A tryptophan on a helix, next to a strand and a run of loops, marks this site on DNA-directed RNA polymerase subunit Rpo11. The binder is a nanobody. Every structure and outcome here comes from computation, and no binding has been measured.

Target sequence: MKIEVLEDEDERLKIEVHDNLTLLNLLNENLWKQRGLDYAAYAQDHPYISKPVLVVKSRNPKKALLDAADRIVEDARDLRKQLERELKD

Starting nanobody: QVQLVESGGGLVQAGGSLRLSCAASGITLSDSMAGWYRQAPGKERELVAGIFGGGGRLYYADSVKGRFTISRDNAKNTVYLQMNSLKPEDTAVYYCAAQSLRGYGPRYWGQGTQVTVSS

This is the structural model for those sequences.
Amino acid sequence: MKIEVLEDEDERLKIEVHDNLTLLNLLNENLWKQRGLDYAAYAQDHPYISKPVLVVKSRNPKKALLDAADRIVEDARDLRKQLERELKD
Amino acid sequence: QVQLVESGGGLVQAGGSLRLSCAASGITLSDSMAGWYRQAPGKERELVAGIFGGGGRLYYADSVKGRFTISRDNAKNTVYLQMNSLKPEDTAVYYCAAQSLRGYGPRYWGQGTQVTVSS
């Protein structure tokens, strides 16, 4: 999995996550949960031709994206704890 | 062209209920993330309820858990927000939002519907 930063401005960040639409959707889902987020979307020049990118517009888009990733990590940790309880020896 | 049309807002006394509807065209909600945001005067827009993922995972903000229920009717291409036990703090403009799970396009927004909860 590769992450490529395509645009990096004060209130606008554009990234591409190569060959992982599921991860882009999961990041976007967690961006939906943040207060004060102005804009998060997949962007593409041509539908069905160009690879999708995630565009984040906020007062601090790097923090917004890192916070979304942190929530994914916490959800994965919670899943593991749930599995340990349900799958006990 | 994507359109999201909210309805069901209005004035209600505290403790009352309202049901918001969001009819979608140009986007298939069964293949989309959908949700309800609200914005009170002087506050930032916040997500109050969402339907995420292909399995229809539900999300609720802590402030509305147990009082609000989001649901989707795929045949009508409509998402609902049932709001029970309403409080004056729930007063806001409520916006429907949707975005394709197939990874293309922005988050689309409705025009908003006013909900006012009087004491």
């Amino acid at each position: 999995m590769k992450i490529e930063v395509l645009e990096d401005e004060d209130e606008r960040l554009k990234i591409e996550v190569h060959d992982n639409l599921t991860l882009l959707n999961l990041l976007n889902e967690n961006l939906w949960k943040q207060r004060g987020l102005d804009y998060a979307a997949y962007a593409q020049d041509h539908p069905y031709i160009s690879k999708p990118v995630l565009v984040v517009k906020s007062r601090n888009p790097k923090k917004a994206l890192l916070d979304a990733a942190d929530r994914i990590v916490e959800d994965a940790r919670d899943l593991r704890k749930q599995l340990e309880r349900e799958l006990k020896d | 062209q994507v359109q999201l049309v909210e309805s069901g807002g209005g004035l209600v006394q505290a403790g009352g209920s309202l049901r918001l509807s969001c009819a979608a065209s140009g986007i298939t909600l069964s293949d989309s993330m959908a949700g309800w945001y609200r914005q009170a005067p002087g506050k930032e827009r916040e997500l109050v309820a969402g339907i995420f993922g292909g399995g229809g995972r539900l999300y609720y903000a802590d402030s509305v858990k147990g009082r609000f229920t989001i649901s989707r009717d795929n045949a009508k291409n409509t998402v609902y927000l049932q709001m029970n036990s309403l409080k004056p703090e729930d007063t806001a403009v409520y916006y429907c939002a949707a975005q394709s799970l197939r990874g293309y396009g922005p988050r689309y927004w409705g025009q908003g519907t006013q909900v006012t909860v009087s004491s």

Residues are numbered sequentially along each chain, not by an antibody scheme. At the start, the target's Trp32 is surrounded by nanobody Met33, Tyr37, Leu47, Phe52, Ala97, Gln99 and Arg107. The nanobody's third binding loop, CDR3, runs along the target strand from Asp38 to Ala43. Each candidate is compared with the parent sequence, the best design up to that point.

What does R107M do in CDR3?

Prediction: It is expected to help, and it joins the parent sequence. Arginine lay against only the target's Trp32. Methionine keeps that contact, reaches Leu37 and Ala40, and forms a backbone-to-backbone hydrogen bond with Ala40. Nanobody Trp109 also gains a hydrogen bond to the backbone of target Asp38. A flexible, uncharged side chain probably suits this greasy patch and lets the backbones approach.

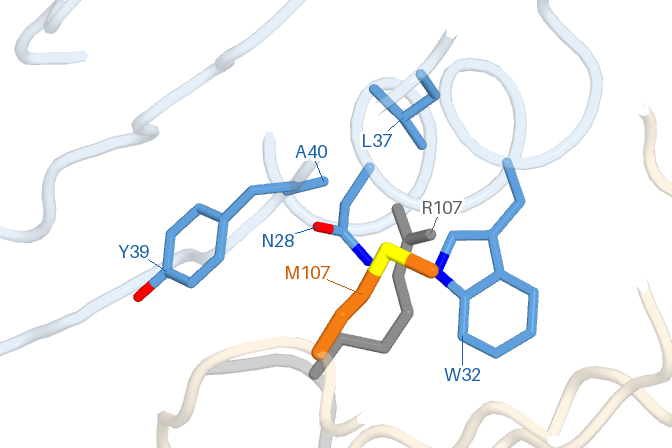
R107M near target Trp32, Leu37 and Ala40, with the old side chain gray, the new one orange and the target's residues blue. Throughout, dashed lines are the polar contacts of just the one model drawn; the discussion ignores those that don't recur across predictions.

How do Y59R in CDR2 and Q99N in CDR3 fare together?

Prediction: The pair is expected to hurt badly and is dropped. Tyr59 rested against the target's Lys33, while Gln99 hydrogen-bonded to Asn28, Trp32 and the Ala40 backbone. The candidate cannot be placed reliably on the target. Arginine may be repelled by Lys33, and asparagine may be too short for glutamine's bonds, but these effects cannot be separated here.

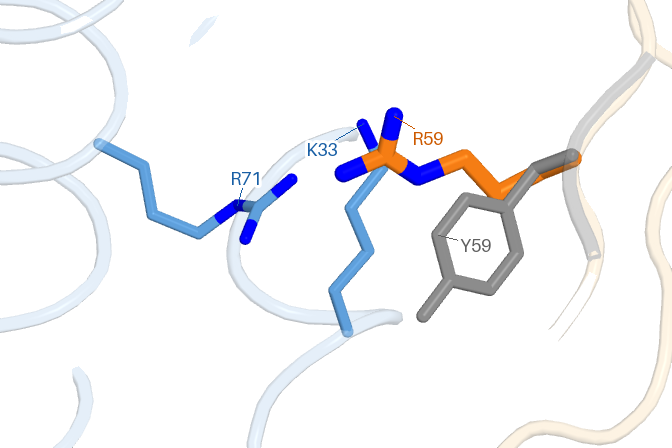
Y59R laid onto the parent's pose, near target Lys33 and Arg71.

What follows from P106A in CDR3?

Prediction: This change should help, and it is carried forward. Alanine sits against the target's Tyr39 as proline did, while nanobody Tyr104 loses a contact with target Tyr42. The contacts do not explain the gain. Removing proline's ring may let the backbone settle more comfortably along the strand.

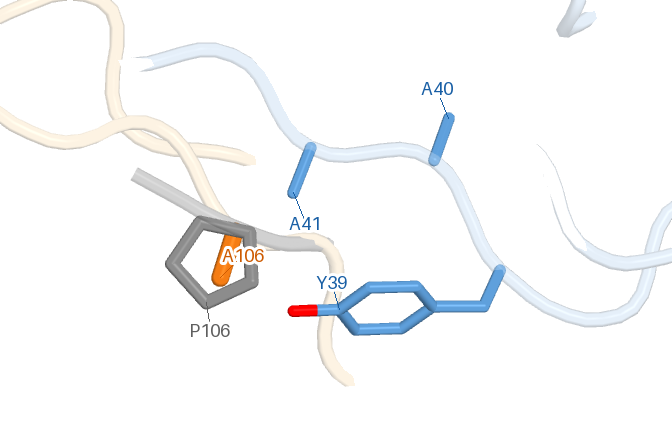
P106A beside target Tyr39, Ala40 and Ala41.

What about A97L with L101Y, both in CDR3?

Prediction: Together they are expected to hurt, so the parent sequence stands. Leu97 touches the target's Trp32 as alanine did. Leu101 only grazed target Tyr42, whereas Tyr101 hydrogen-bonds to Glu29. That new bond is not enough. Extra bulk may crowd Trp32 or shift the loop, though either change could be responsible.

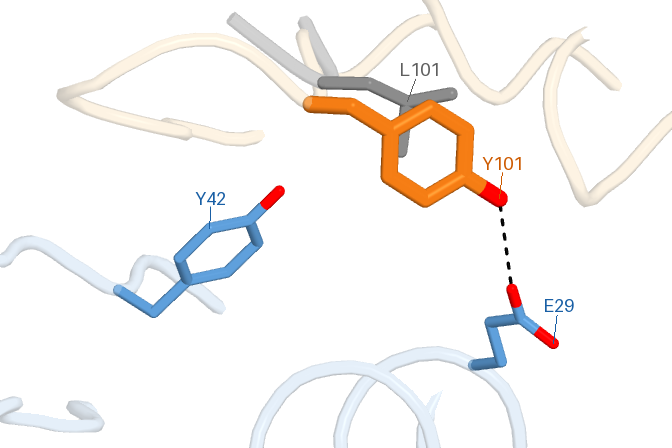
L101Y with target Glu29 and Tyr42.

How does A34V in CDR1 combine with G103R in CDR3?

Prediction: The combination is expected to help, and both changes enter the parent sequence. Nanobody position 34 stays at the fringe of target Trp32. Gly103 merely brushed target Tyr42, but Arg103 lies against Pro47 and pairs its backbone with that of Gln44. Nanobody Gln99 and Arg102 also gain contacts with Tyr42. The visible gains are in CDR3, suggesting a better-seated loop, but neither change is tested alone.

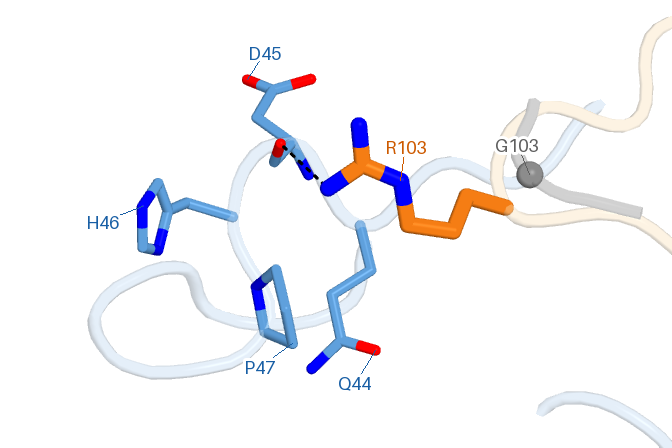
G103R beside the target loop from Gln44 to Pro47.

What happens with M107V?

Prediction: Valine is expected to hurt severely, and methionine stays. Val107 still touches the target's Trp32 and Tyr39, but loses Leu37 and Ala40, including the backbone bond. Nanobody Gln99 lets go of target Ala40 and Tyr42, and Ser100 loses its bond to Tyr42. Being hydrophobic is apparently not enough: a short, branched side chain seems unable to fill the space methionine occupies.

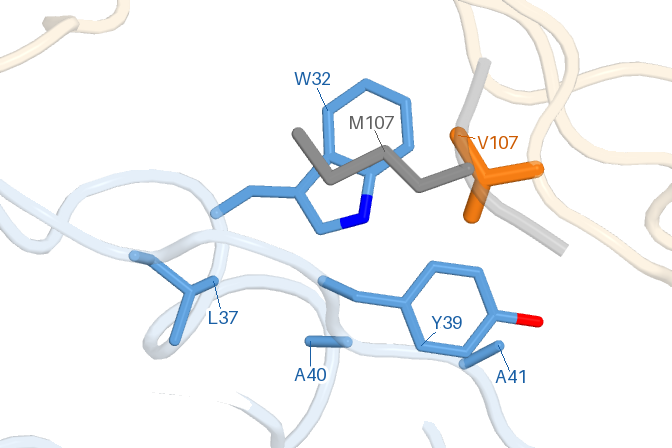
M107V among target Trp32, Leu37, Tyr39 and Ala40.

Where do S100E and Y104A in CDR3 lead?

Prediction: Little difference is expected, and neither is adopted. Ser100's backbone bond to target Tyr42 disappears, and glutamate finds no lasting partner. Tyr104 lay against target Ala43 and hydrogen-bonded to Asp45, while alanine only skims Ala43 and Gln44. Nanobody Gln99 loses its bonds to Trp32 and Ala40 and trades Tyr42 for Ala41, and Met107 gains a backbone bond to Tyr39. The loop appears able to rearrange at little net cost.

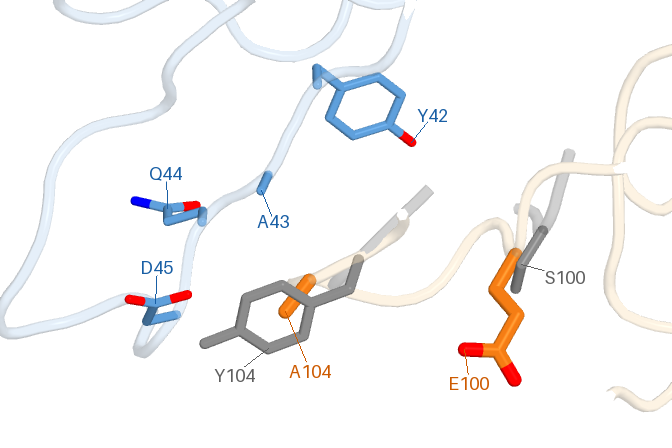
Y104A and S100E along target Tyr42 to Asp45.

What if Y59R is paired with Y104N?

Prediction: This candidate is expected to hurt greatly and is set aside. The parent's tyrosines met target Lys33 from position 59, and Ala43 and Asp45 from position 104. No dependable binding arrangement emerges once both are replaced. Suspicion falls on Arg59, which is shared with the earlier pair that fared as poorly, although it is again not isolated.

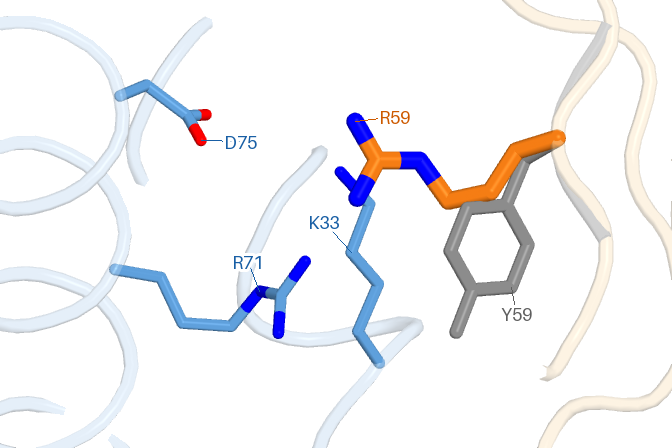
Y59R laid onto the parent's pose, near target Lys33, Arg71 and Asp75.

What comes of R103E with A106W?

Prediction: They are expected to hurt, leaving the parent sequence unchanged. Glu103 gives up arginine's contacts with target Gln44 and Pro47 and only grazes Tyr42. Trp106 lies on target Ala41 and Ala43, where alanine met Tyr39. Nanobody Gln99 and Arg102 lose their hold on Tyr42. A negative charge near target Asp45, a bulky ring on the strand, or both may displace the loop.

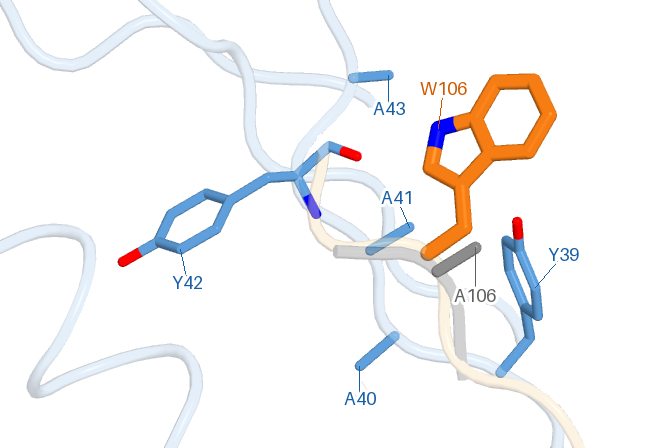
A106W over the target strand from Tyr39 to Ala43.

How does F52R in CDR2 fare?

Prediction: It should hurt heavily, so phenylalanine remains. The ring lay against the target's Glu29, Trp32 and Lys33, and with arginine the complex has no trustworthy placement. Although arginine could in principle pair with Glu29, it removes an aromatic surface from Trp32 and brings positive charge toward Lys33, which plausibly costs more.

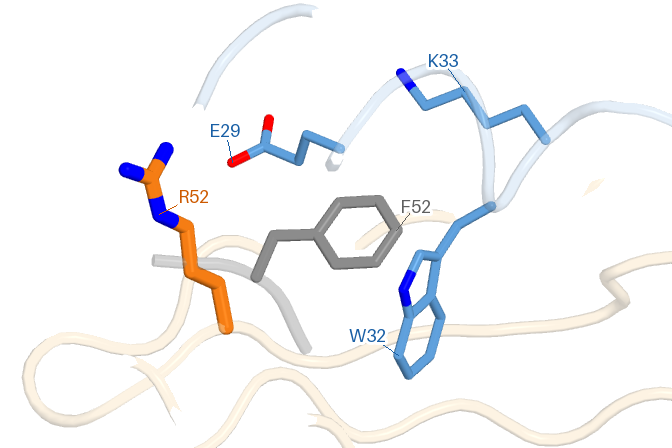
F52R laid onto the parent's pose, by target Glu29, Trp32 and Lys33.

What does Y59F do?

Prediction: The effect is expected to be neutral, and the parent keeps tyrosine. Phenylalanine rests against the target's Lys33 in the same way, and nanobody Arg103 gains a hydrogen bond to the backbone of target Gln44. The hydroxyl seems dispensable while the ring still covers the lysine.

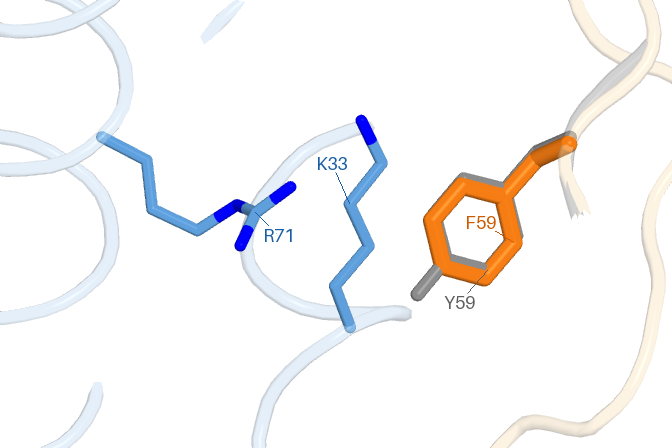
Y59F near target Lys33 and Arg71.

And Y104R?

Prediction: It should neither help nor hurt, and it is not kept. Arginine preserves the contact with target Ala43 and replaces the hydrogen bond to Asp45 with a salt bridge. A surface charge pair often adds little, since both partners already interact well with water, and that may be the case here.

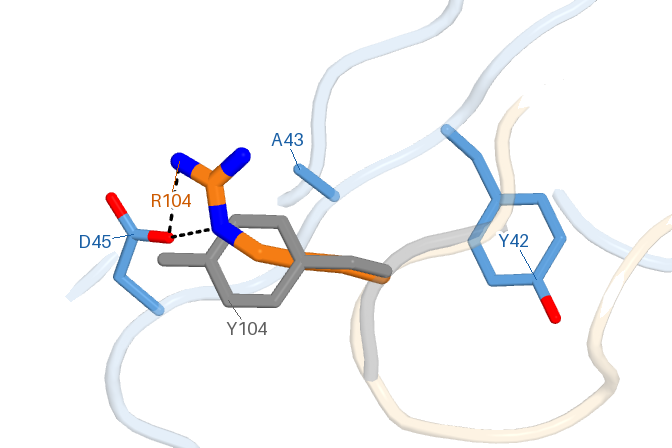
Y104R with target Tyr42, Ala43 and Asp45.

What is the effect of A98L in CDR3?

Prediction: No real shift is expected, so alanine stays. Both side chains have only marginal contact with the target's Trp32. The added hydrophobic bulk probably points away from the interface.

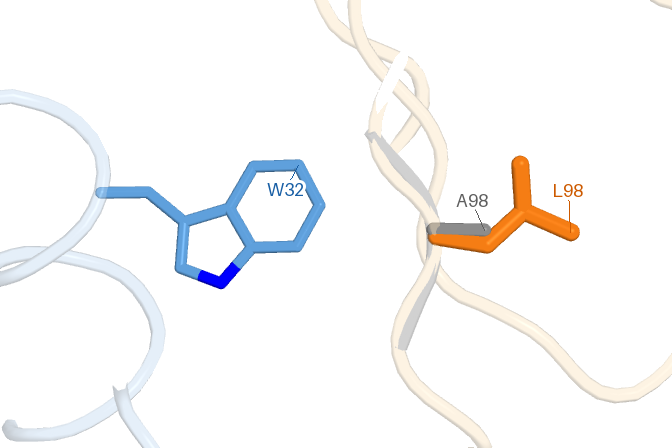
A98L near target Trp32.

How do S100G and L101I fare together?

Prediction: They are expected to leave binding much as it was, and are not carried forward. Both positions lose backbone hydrogen bonds to target Tyr42, as does nanobody Arg102. Gln99 slips from target Ala40 and Tyr42 toward Ala41, and Tyr104 picks up Gln44. The bonds around Tyr42 seem replaceable by other contacts.

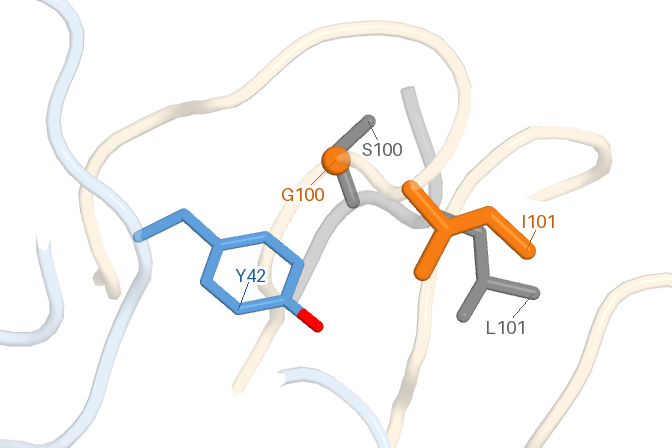
S100G and L101I beside target Tyr42.

What about Q99F with Y104H?

Prediction: This pair is expected to hurt and is discarded. His104 reproduces tyrosine's contacts with target Ala43 and Asp45. Phe99 touches target Asn28, Trp32, Ala41 and Tyr42, but cannot make glutamine's side-chain hydrogen bonds. Nanobody Ser100 and Arg102 also lose their bonds to Tyr42. Position 99 is the likelier cause, since position 104 has tolerated other residues, but it is not tested alone.

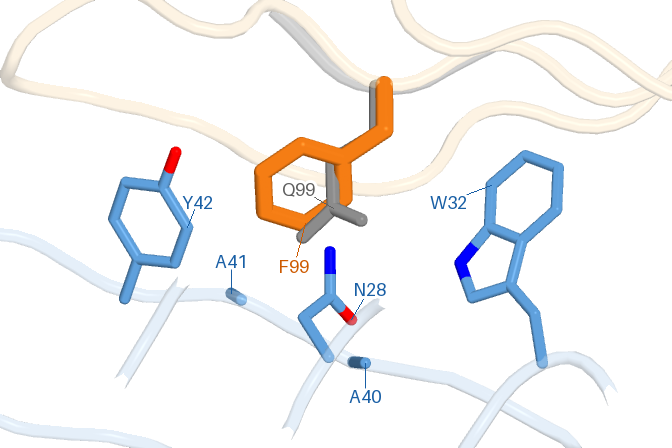
Q99F among target Asn28, Trp32, Ala40 and Tyr42.

What does L101M bring?

Prediction: The candidate should perform about like its parent, which is retained. Leucine's backbone hydrogen-bonded to target Tyr42, whereas methionine only brushes that residue. Again, this bond appears to matter little.

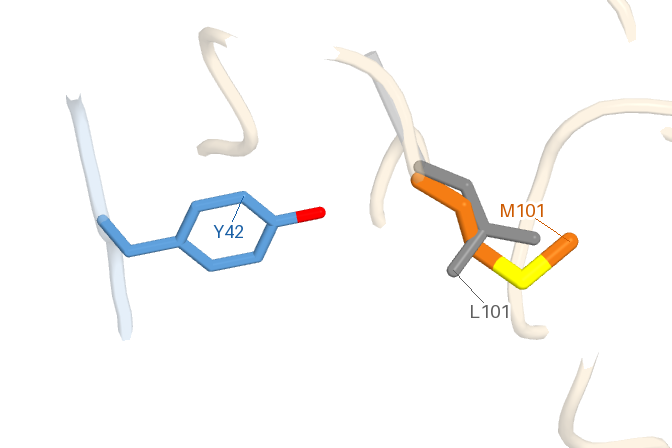
L101M next to target Tyr42.

How does R102H in CDR3 compare?

Prediction: It is expected to make little difference, and arginine is kept. Both residues hydrogen-bond to target Tyr42 through their backbone, which probably explains why the side chain can be swapped.

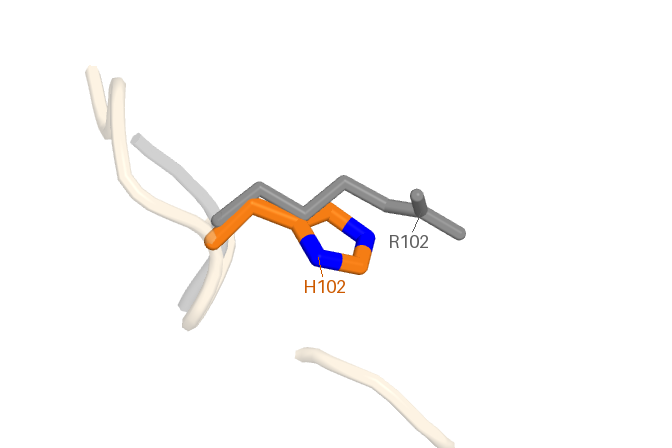
R102H, with no target residue close enough to be drawn.

What happens with Y59K?

Prediction: On its own, this change is expected to hurt sharply, and it is rejected. Tyrosine covered the target's Lys33, but with lysine the nanobody finds no convincing position. Phenylalanine was tolerated here and both arginine candidates fared very poorly. Losing the ring while adding positive charge near target Lys33 and Arg71 would account for the whole pattern.

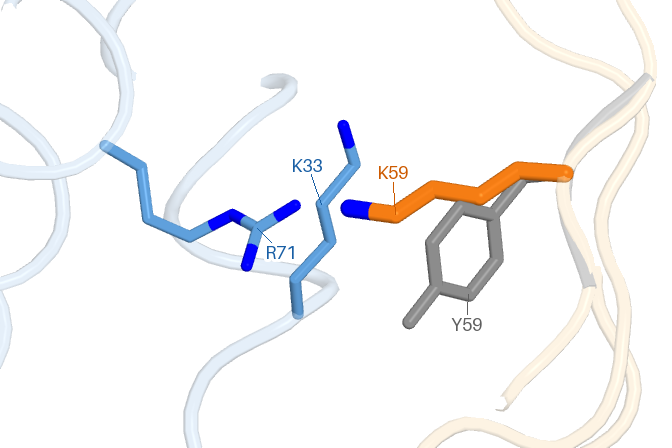
Y59K laid onto the parent's pose, near target Lys33 and Arg71.

What results from G35R in CDR1 with Y104G?

Prediction: The two are expected to hurt considerably, and the parent sequence holds. Nanobody Gly35 sat at the edge of target Trp32, and Tyr104 met Ala43 and Asp45. The modelled complex is too uncertain to show new contacts. Arginine may not fit so near Trp32, or glycine may loosen CDR3.

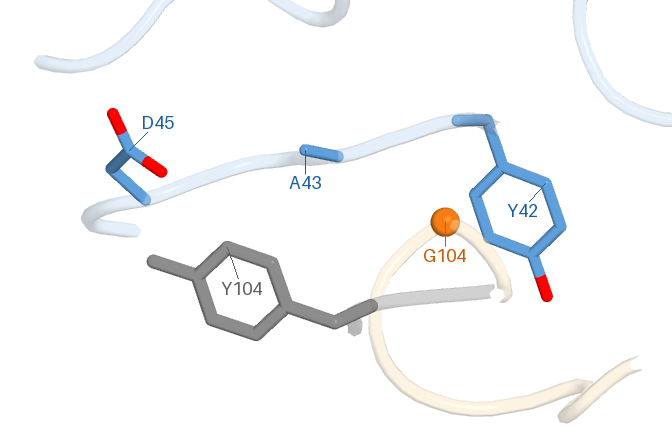
Y104G laid onto the parent's pose, by target Tyr42, Ala43 and Asp45.

The best design overall carries A34V, G103R, P106A and M107 in place of the original arginine. It is predicted to be far better than the starting nanobody, with moderate confidence in its interface.

Final nanobody: QVQLVESGGGLVQAGGSLRLSCAASGITLSDSMVGWYRQAPGKERELVAGIFGGGGRLYYADSVKGRFTISRDNAKNTVYLQMNSLKPEDTAVYYCAAQSLRRYGAMYWGQGTQVTVSS

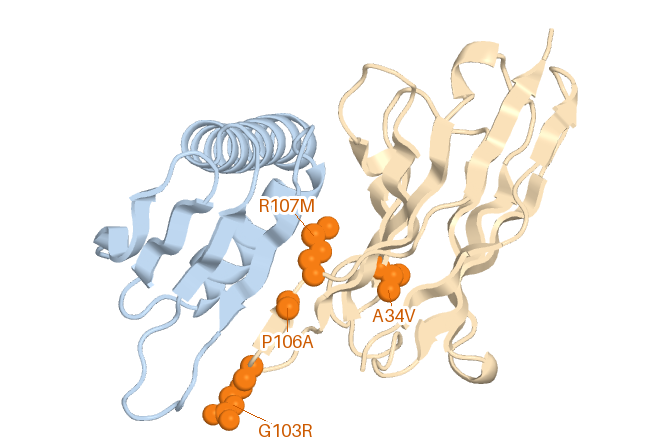
The final complex, with the target pale blue, the nanobody pale orange and the side chains that differ from the start as orange spheres.

For this target, the predictions favor a close, largely hydrophobic enclosure of Trp32, built from nanobody Met33, Tyr37, Leu47, Phe52, Ala97 and Met107. Position 107 does best with a long, flexible, uncharged side chain that reaches target Leu37 and Ala40. Aromatic rings are favored at nanobody positions 52 and 59, and glutamine at 99 supplies hydrogen bonds beside Trp32. Salt bridges from nanobody Glu46 to target Arg35, and from nanobody Arg57 to target Glu29, persist in the final model but are untested.

Along the target's strand and following loop, the predictions favor backbone pairing, a small residue at nanobody position 106, and arginine at 103 as introduced alongside Val34. Nanobody positions 98, 100 to 102 and 104 accept several substitutions with no expected gain. The things to avoid are positive charge at positions 52 and 59, facing target Lys33, and a short, branched residue at 107. Added bulk at 35, 97, 99 or 106 is also suspect, though that evidence comes only from paired changes.